# Nanobody mutations against a helical face of bacteriohemerythrin

A histidine sits amid a largely helical site on the target, a bacteriohemerythrin from Pseudomonadota, and the starting nanobody surrounds it with polar and aromatic side chains. All structures and changes in binding described here come from computation, not experiment.

Target sequence: MSLIKWTPEEFGTGIEQHDEEHKHLFGLLNGLHASVGTGERASIARSLDGLIAFVAQHFASEEENMRQVGYAALDQHLLEHNKLVKTCINLQQQFHAGQAVITEETTAFLRDWLKQHIPHIDRKYGPALSTLQP

Starting binder: QVQLVESGGGLVQPGGSLRLSCAASGFAFRGYDMNWYRQVPGQGLEWVTSINTQGHVIYADSVKGRFTVSRDNPKSTVSLQMNSLKPEDTGVYYCMAFSFGDFDFGHWGQGTQVTVSS

Co-folded model of the target and the binder:
Amino acid sequence: MSLIKWTPEEFGTGIEQHDEEHKHLFGLLNGLHASVGTGERASIARSLDGLIAFVAQHFASEEENMRQVGYAALDQHLLEHNKLVKTCINLQQQFHAGQAVITEETTAFLRDWLKQHIPHIDRKYGPALSTLQP
Amino acid sequence: QVQLVESGGGLVQPGGSLRLSCAASGFAFRGYDMNWYRQVPGQGLEWVTSINTQGHVIYADSVKGRFTVSRDNPKSTVSLQMNSLKPEDTGVYYCMAFSFGDFDFGHWGQGTQVTVSS
């Protein structure tokens, strides 16, 4: 049972690269959610680390494309990305130090963030970034 | 039982090439997205590339133009061709698989070591 599902109607940005990255991100989030259900710490650790690695790389990819085209709202978009990345890295550090647990509340927070961010923030970059597509 | 077994790692000089393979068993391979990650000792896990069920690929910026991922559904394998290797490509490379259609997530292999050093 997946926590989040990608659909073009809700999440499509018009940018094939980032749509595929978003689909992959949803798979990673659902993987973390499933690992929480097992309770196995090693499984949770690997899923969390994989998710956070991809989030950082995905955001960097979007930001580079936005920078290349001079996207007017780049600075506002960066603030959104930096805030989530900082939250995720802090959670990751606390988890590995044995100071935090990853729960279904954690995965729901990430789901809700994505459901707000992709349709309302990312989608706005579609027209500007379309000039980079072959 | 789901299994992912990586192979093809080794020691190579900068500028060299390696081809990694991931053999999959215990699931309907064609319905799964396949992924490569790498771990640098003492550092975090890094996503490298993914190939979905339709054959669409995405790459980390650091490997674009140098690495090529492919899948062979009849043989249940995914391969990673790594060209123009750099010392920063050194790490343990892991295969990972998941499927939305089968509600099956988080399958990781044991990894294969790639070392790029002169």

Residues are numbered sequentially along each chain, without an antibody numbering scheme. The histidine, target H24, forms hydrogen bonds with binder N35, Y37 and S50 and lies against binder W47 and F98. Each round mutates the best design so far.

## Round 1: F98A, F100L, F105H

Together, F98A, F100L and F105H underperform the starting design in silico. In the binder's CDR3 loop, F98 originally rests on target H24 and G27, F100 on F26 and G27, and F105 on N30 and G31. A98 and L100 make no lasting contact, and H105 meets target S35 in a shifted pose. Glycines leave shallow hollows on a helix, which the phenyl rings probably cover better than their replacements.

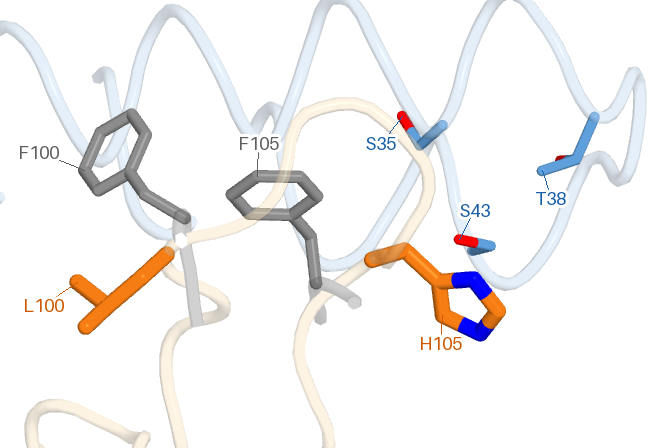
F105H and F100L near target S35, T38 and S43, with the old binder laid onto the new pose, old side chains gray, new ones orange and target residues blue. Throughout, dashed lines are the polar contacts of just the one model drawn; the description keeps to bonds found in a majority of the models.

## Round 2: S50N

The CDR2 mutation S50N underperforms in silico. Asparagine keeps serine's hydrogen bond to target H24 and also presses against that residue, while binder N35 loses its own packing there. The larger side chain may crowd the group around the histidine.

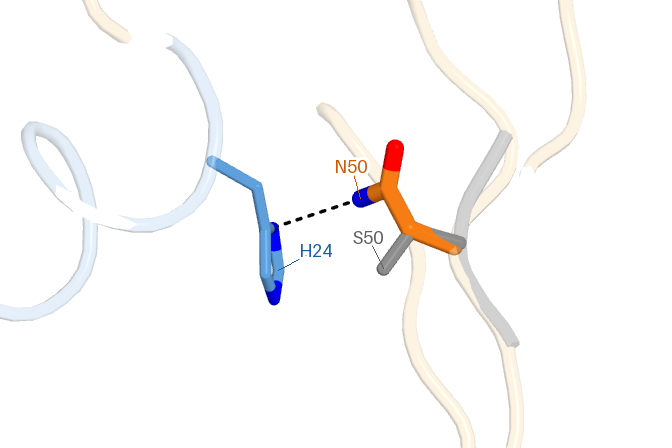
S50N beside target H24.

## Round 3: M96V, F98L, F105E

A variant carrying M96V, F98L and F105E underperforms in silico. The pose moves, V96 loses methionine's faint contact with target L28, and L98 settles on L28 in place of H24 and G27. E105 forms a hydrogen bond with target S43 but lies near target E40, so repulsion between the two acids may add to the cost of removing aromatic rings.

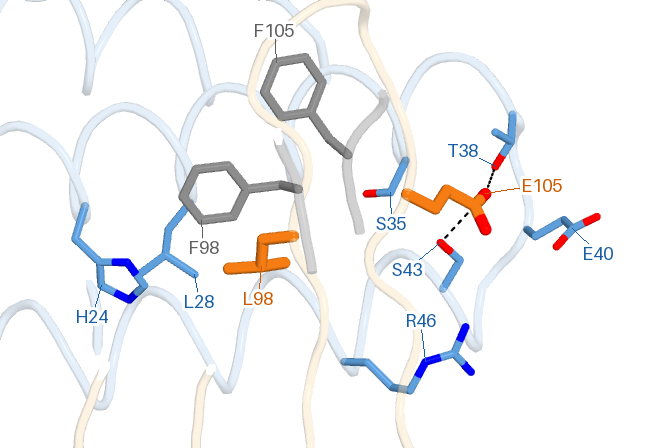
F105E and F98L with target residues including H24, L28, E40 and S43.

## Round 4: N35Y, N52E, F105Y

With N35Y, N52E and F105Y, the design underperforms by a wide margin in silico. No reliable pose emerges, so the new contacts are unknown. Beforehand, N35 bonds to target H24, N52 bonds to E20, and F105 lies on N30 and G31. Tyrosine may be too bulky beside the histidine, and glutamate may repel E20.

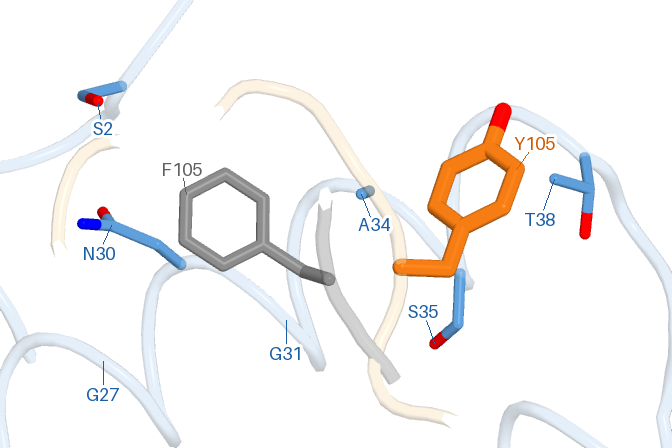
F105Y with target residues including N30, G31, A34 and S35.

## Round 5: N35D, N52P, F100Y

The combination N35D, N52P and F100Y greatly underperforms in silico. The binder cannot be placed with confidence. Aspartate removes the amide donor that N35 offers target H24, proline cannot reproduce the side-chain bond to target E20, and tyrosine adds a hydroxyl to the ring that covered target F26 and G27. Any of these could contribute.

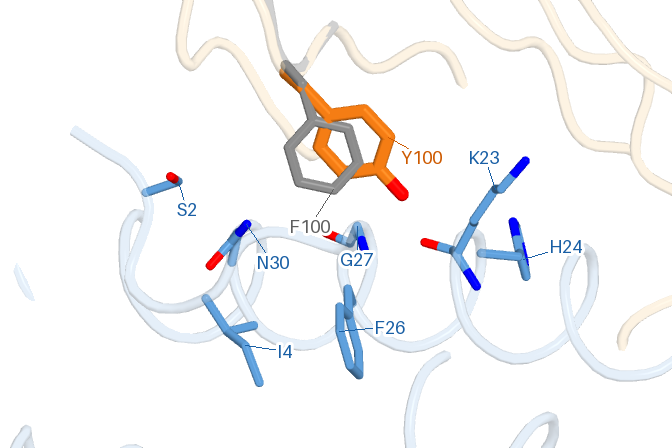
F100Y laid onto the earlier design's pose, near target K23, F26 and G27.

## Round 6: F98N, F103W, F105T

In silico, F98N, F103W and F105T underperform the starting design. As the pose shifts, N98 exchanges ring packing for a hydrogen bond to the backbone of target G27, T105 lies on A34 and S35, and W103 remains as marginal as F103. Binder W47 also loses its backbone bond to target Q57. The new polar contact apparently does not repay these losses.

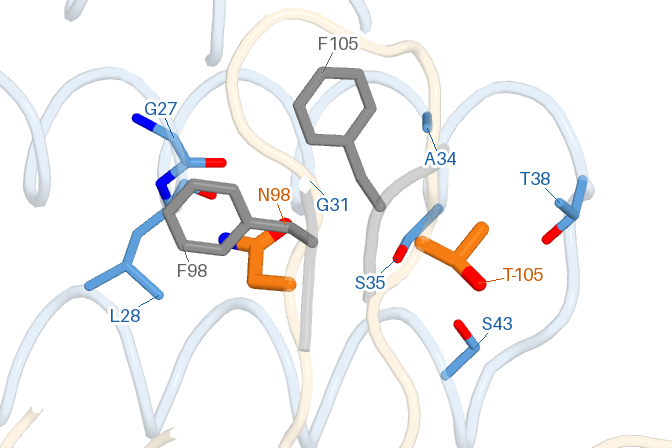
F105T and F98N with target residues including G27, A34 and S35.

## Round 7: D102G, F103D

The pair D102G and F103D outperforms the starting design in silico and is carried forward. D102 has no stable contact, whereas G102 grazes target M1, N30 and A34. D103 gives up phenylalanine's light touch on target M1 and S2.

The larger changes lie elsewhere, as the binder repositions. Y37 gains packing on target A53 and a hydrogen bond to the G50 backbone, and binder S50 packs against H24 as N35 ceases to. The bonds from W47 to target Q57 and from N52 to target E20 disappear. Glycine may let CDR3 settle more comfortably, but neither mutation is tested alone. The new Y37 bond cannot be the whole explanation, since several underperforming variants also form it.

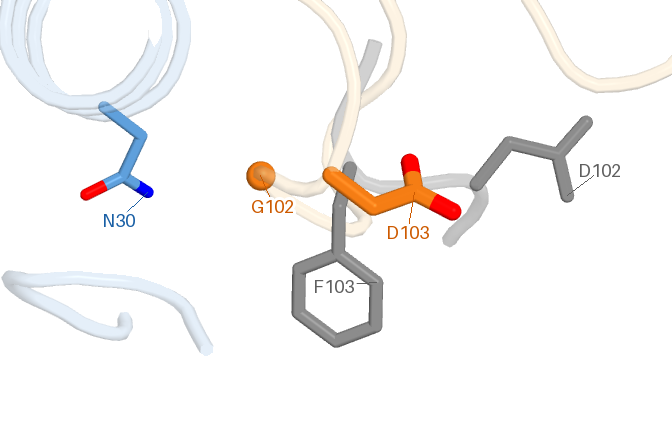
D102G and F103D near target N30, with the old binder laid onto the new pose.

## Round 8: F105W

Against the new best design so far, F105W underperforms in silico. F105 now lies across target A34, S35, T38 and S43. Tryptophan loses S35, and binder S50 no longer packs against target H24, suggesting that the larger ring fits this patch less well.

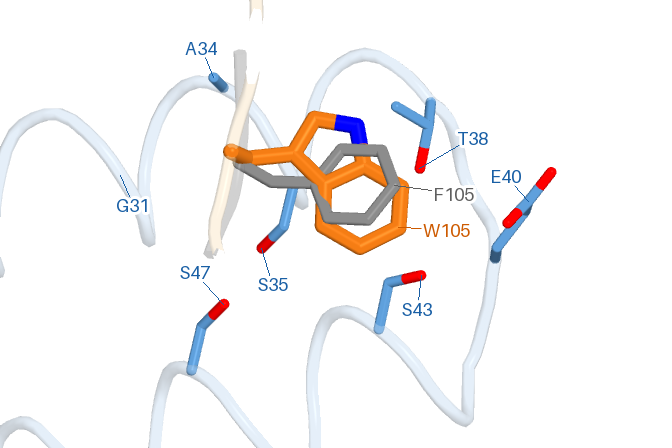
F105W among target residues including A34, S35, T38 and S43.

## Round 9: I58L, G102D, F105P

I58L, G102D and F105P leave performance about level in silico and are not kept. L58 retains target E20, E21 and H24 but loses F54, while D102 only brushes target S2. P105 keeps just S35 from phenylalanine's patch and adds a backbone hydrogen bond to target S47, and binder A60 reaches target Q57. Gains and losses may roughly cancel.

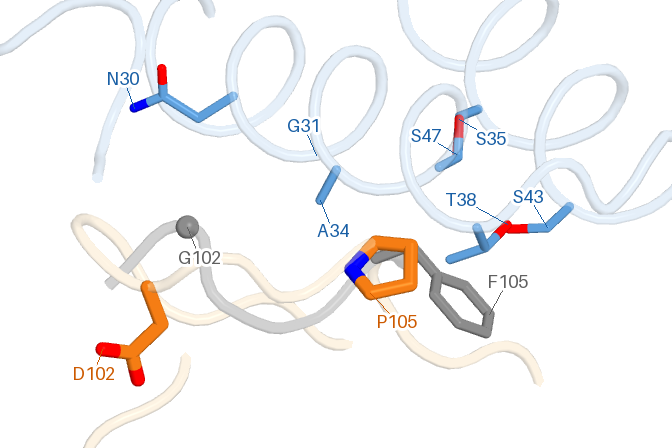
F105P and G102D with target residues including N30, S35 and S47.

## Round 10: N35L

On its own, N35L underperforms heavily in silico. The variant has no dependable pose. Leucine is close to asparagine in size but cannot form its hydrogen bond to target H24, which points to a need for a polar partner here. The other replacements of N35, in rounds 4 and 5, also accompany large setbacks, so polarity alone may not suffice.

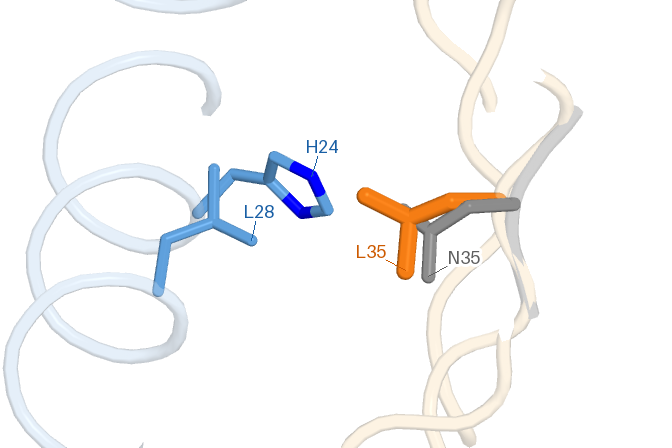
N35L laid onto the earlier design's pose, beside target H24 and L28.

## Round 11: H56T

H56T outperforms the best design so far in silico and is retained. Both histidine and threonine at this CDR2 position rest against target E20. The gain belongs to this single mutation, but the contacts do not explain it.

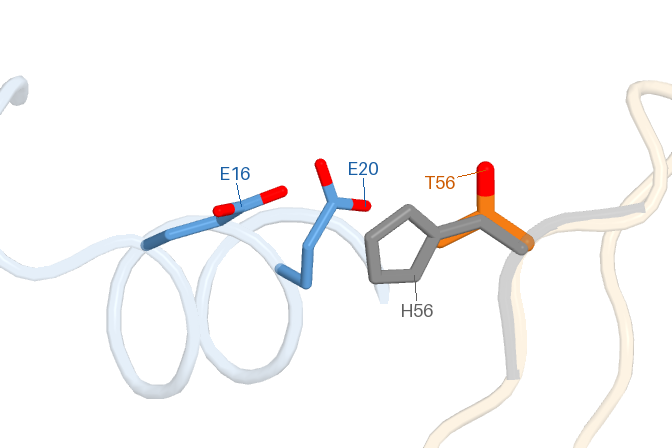
H56T near target E16 and E20.

## Round 12: G101D

G101D makes no appreciable difference in silico, so glycine stays. G101 skims target S2 and N30, and aspartate skims only S2, while binder F105 picks up target A34. This peripheral position seems to tolerate a charge without benefiting from it.

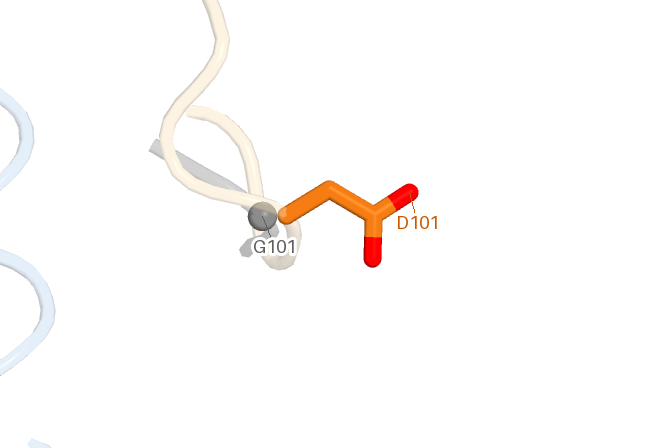
G101D, with no target residue close enough to be drawn.

## Round 13: I58T, G102A, F105Y

Introducing I58T, G102A and F105Y makes the design underperform sharply in silico. I58 sits against target E21, H24 and F54, whereas the smaller, more polar T58 scarcely reaches E20. A102 loses glycine's faint contacts, and Y105 trades target S43 for A34. Binder Y37 also leaves target A53, although N52 regains its bond to E20. Lost hydrophobic packing at position 58 is a plausible cause, but it cannot be separated from the CDR3 changes.

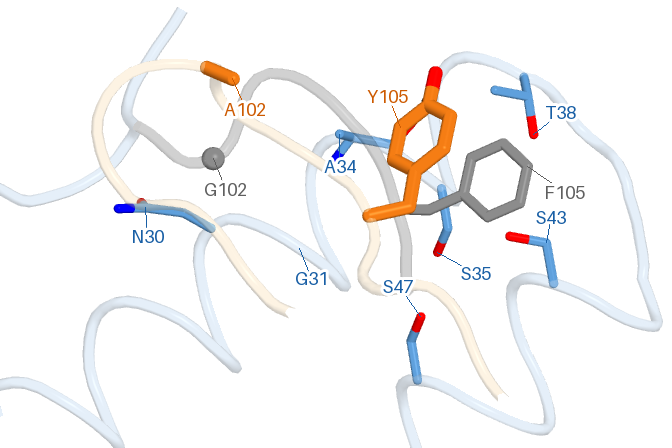
F105Y and G102A with target residues including A34, S35 and T38.

## Round 14: I58L, D104E, F105P

The set I58L, D104E and F105P outperforms in silico and is carried forward. L58 exchanges target F54 for E20 while keeping E21 and H24. P105 covers target A34, S35 and T38, where phenylalanine covered S35, T38 and S43. E104, like aspartate, only grazes target G31 and A34. The gain comes despite the loss of the hydrogen bond from binder S50 to target H24.

Proline's compact ring may suit these small residues and stiffen the loop. However, I58L and F105P also appear in round 9 without a net gain, so the difference could lie in E104, the retained G102 or the T56 background.

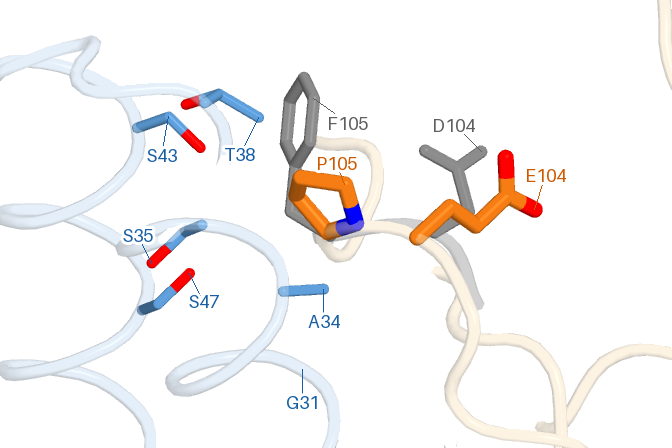
F105P and D104E with target residues including G31, A34, S35 and T38.

## Round 15: G101L, D103F

G101L with D103F underperforms severely in silico and is discarded. The original residues make only glancing contacts, G101 with target S2 and D103 with M1 and A34, and the variant yields no trustworthy pose. Lost contacts therefore explain little. Two bulky hydrophobic side chains may instead alter the shape of CDR3.

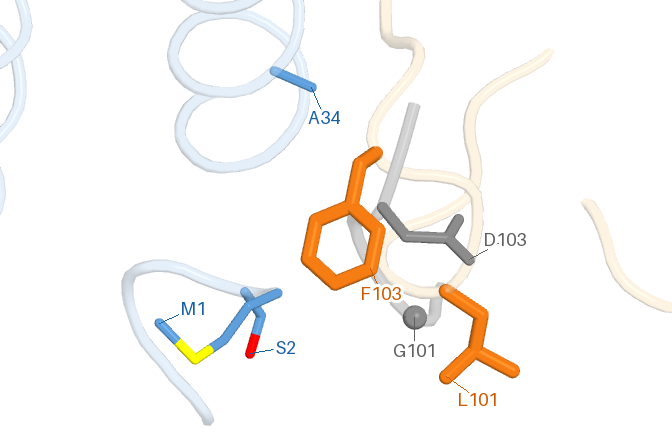
D103F and G101L laid onto the earlier design's pose, near target M1, S2 and A34.

## H56T, I58L, D102G, F103D, D104E and F105P combined

The best design overall comes from round 14 and includes the mutations of rounds 7 and 11. It far outperforms the starting design in silico, and its interface is predicted with confidence.

Final binder: QVQLVESGGGLVQPGGSLRLSCAASGFAFRGYDMNWYRQVPGQGLEWVTSINTQGTVLYADSVKGRFTVSRDNPKSTVSLQMNSLKPEDTGVYYCMAFSFGGDEPGHWGQGTQVTVSS

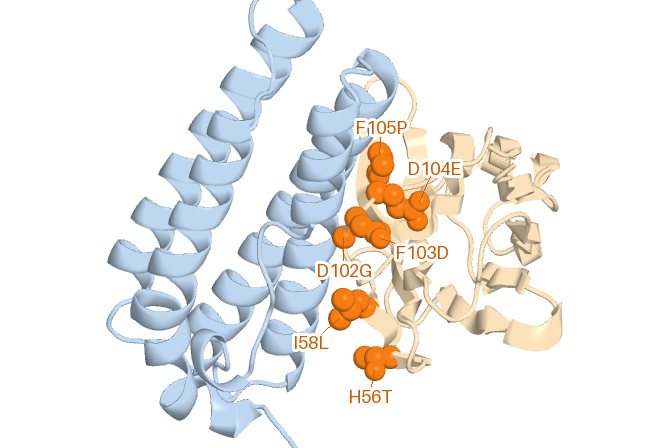
The whole final complex, with the target pale blue, the binder pale orange and side chains that differ from the start as orange spheres.

The predictions favor a binder that meets target H24 with a small, neutral hydrogen-bonding partner, N35, and flanks it with hydrophobic side chains. These are an aromatic F98, which also covers target G27 and L28, and leucine or isoleucine at position 58, although both preferences rest on combined mutations. Framework residues Y37, L45, W47 and W108, never varied here, supply aromatic and aliphatic packing along the target helix from R46 to Q57.

At the edges, the predictions favor threonine over histidine at binder position 56, against target E20, and proline or phenylalanine at 105, against target S35 and T38. Binder positions 101 to 104 hardly engage the target and fare well as glycines followed by acidic residues. The changes to avoid, on these predictions, are replacing N35, enlarging S50 to asparagine, stripping the ring from 98, placing tryptophan or an acid at 105, and putting bulky hydrophobic residues at both 101 and 103.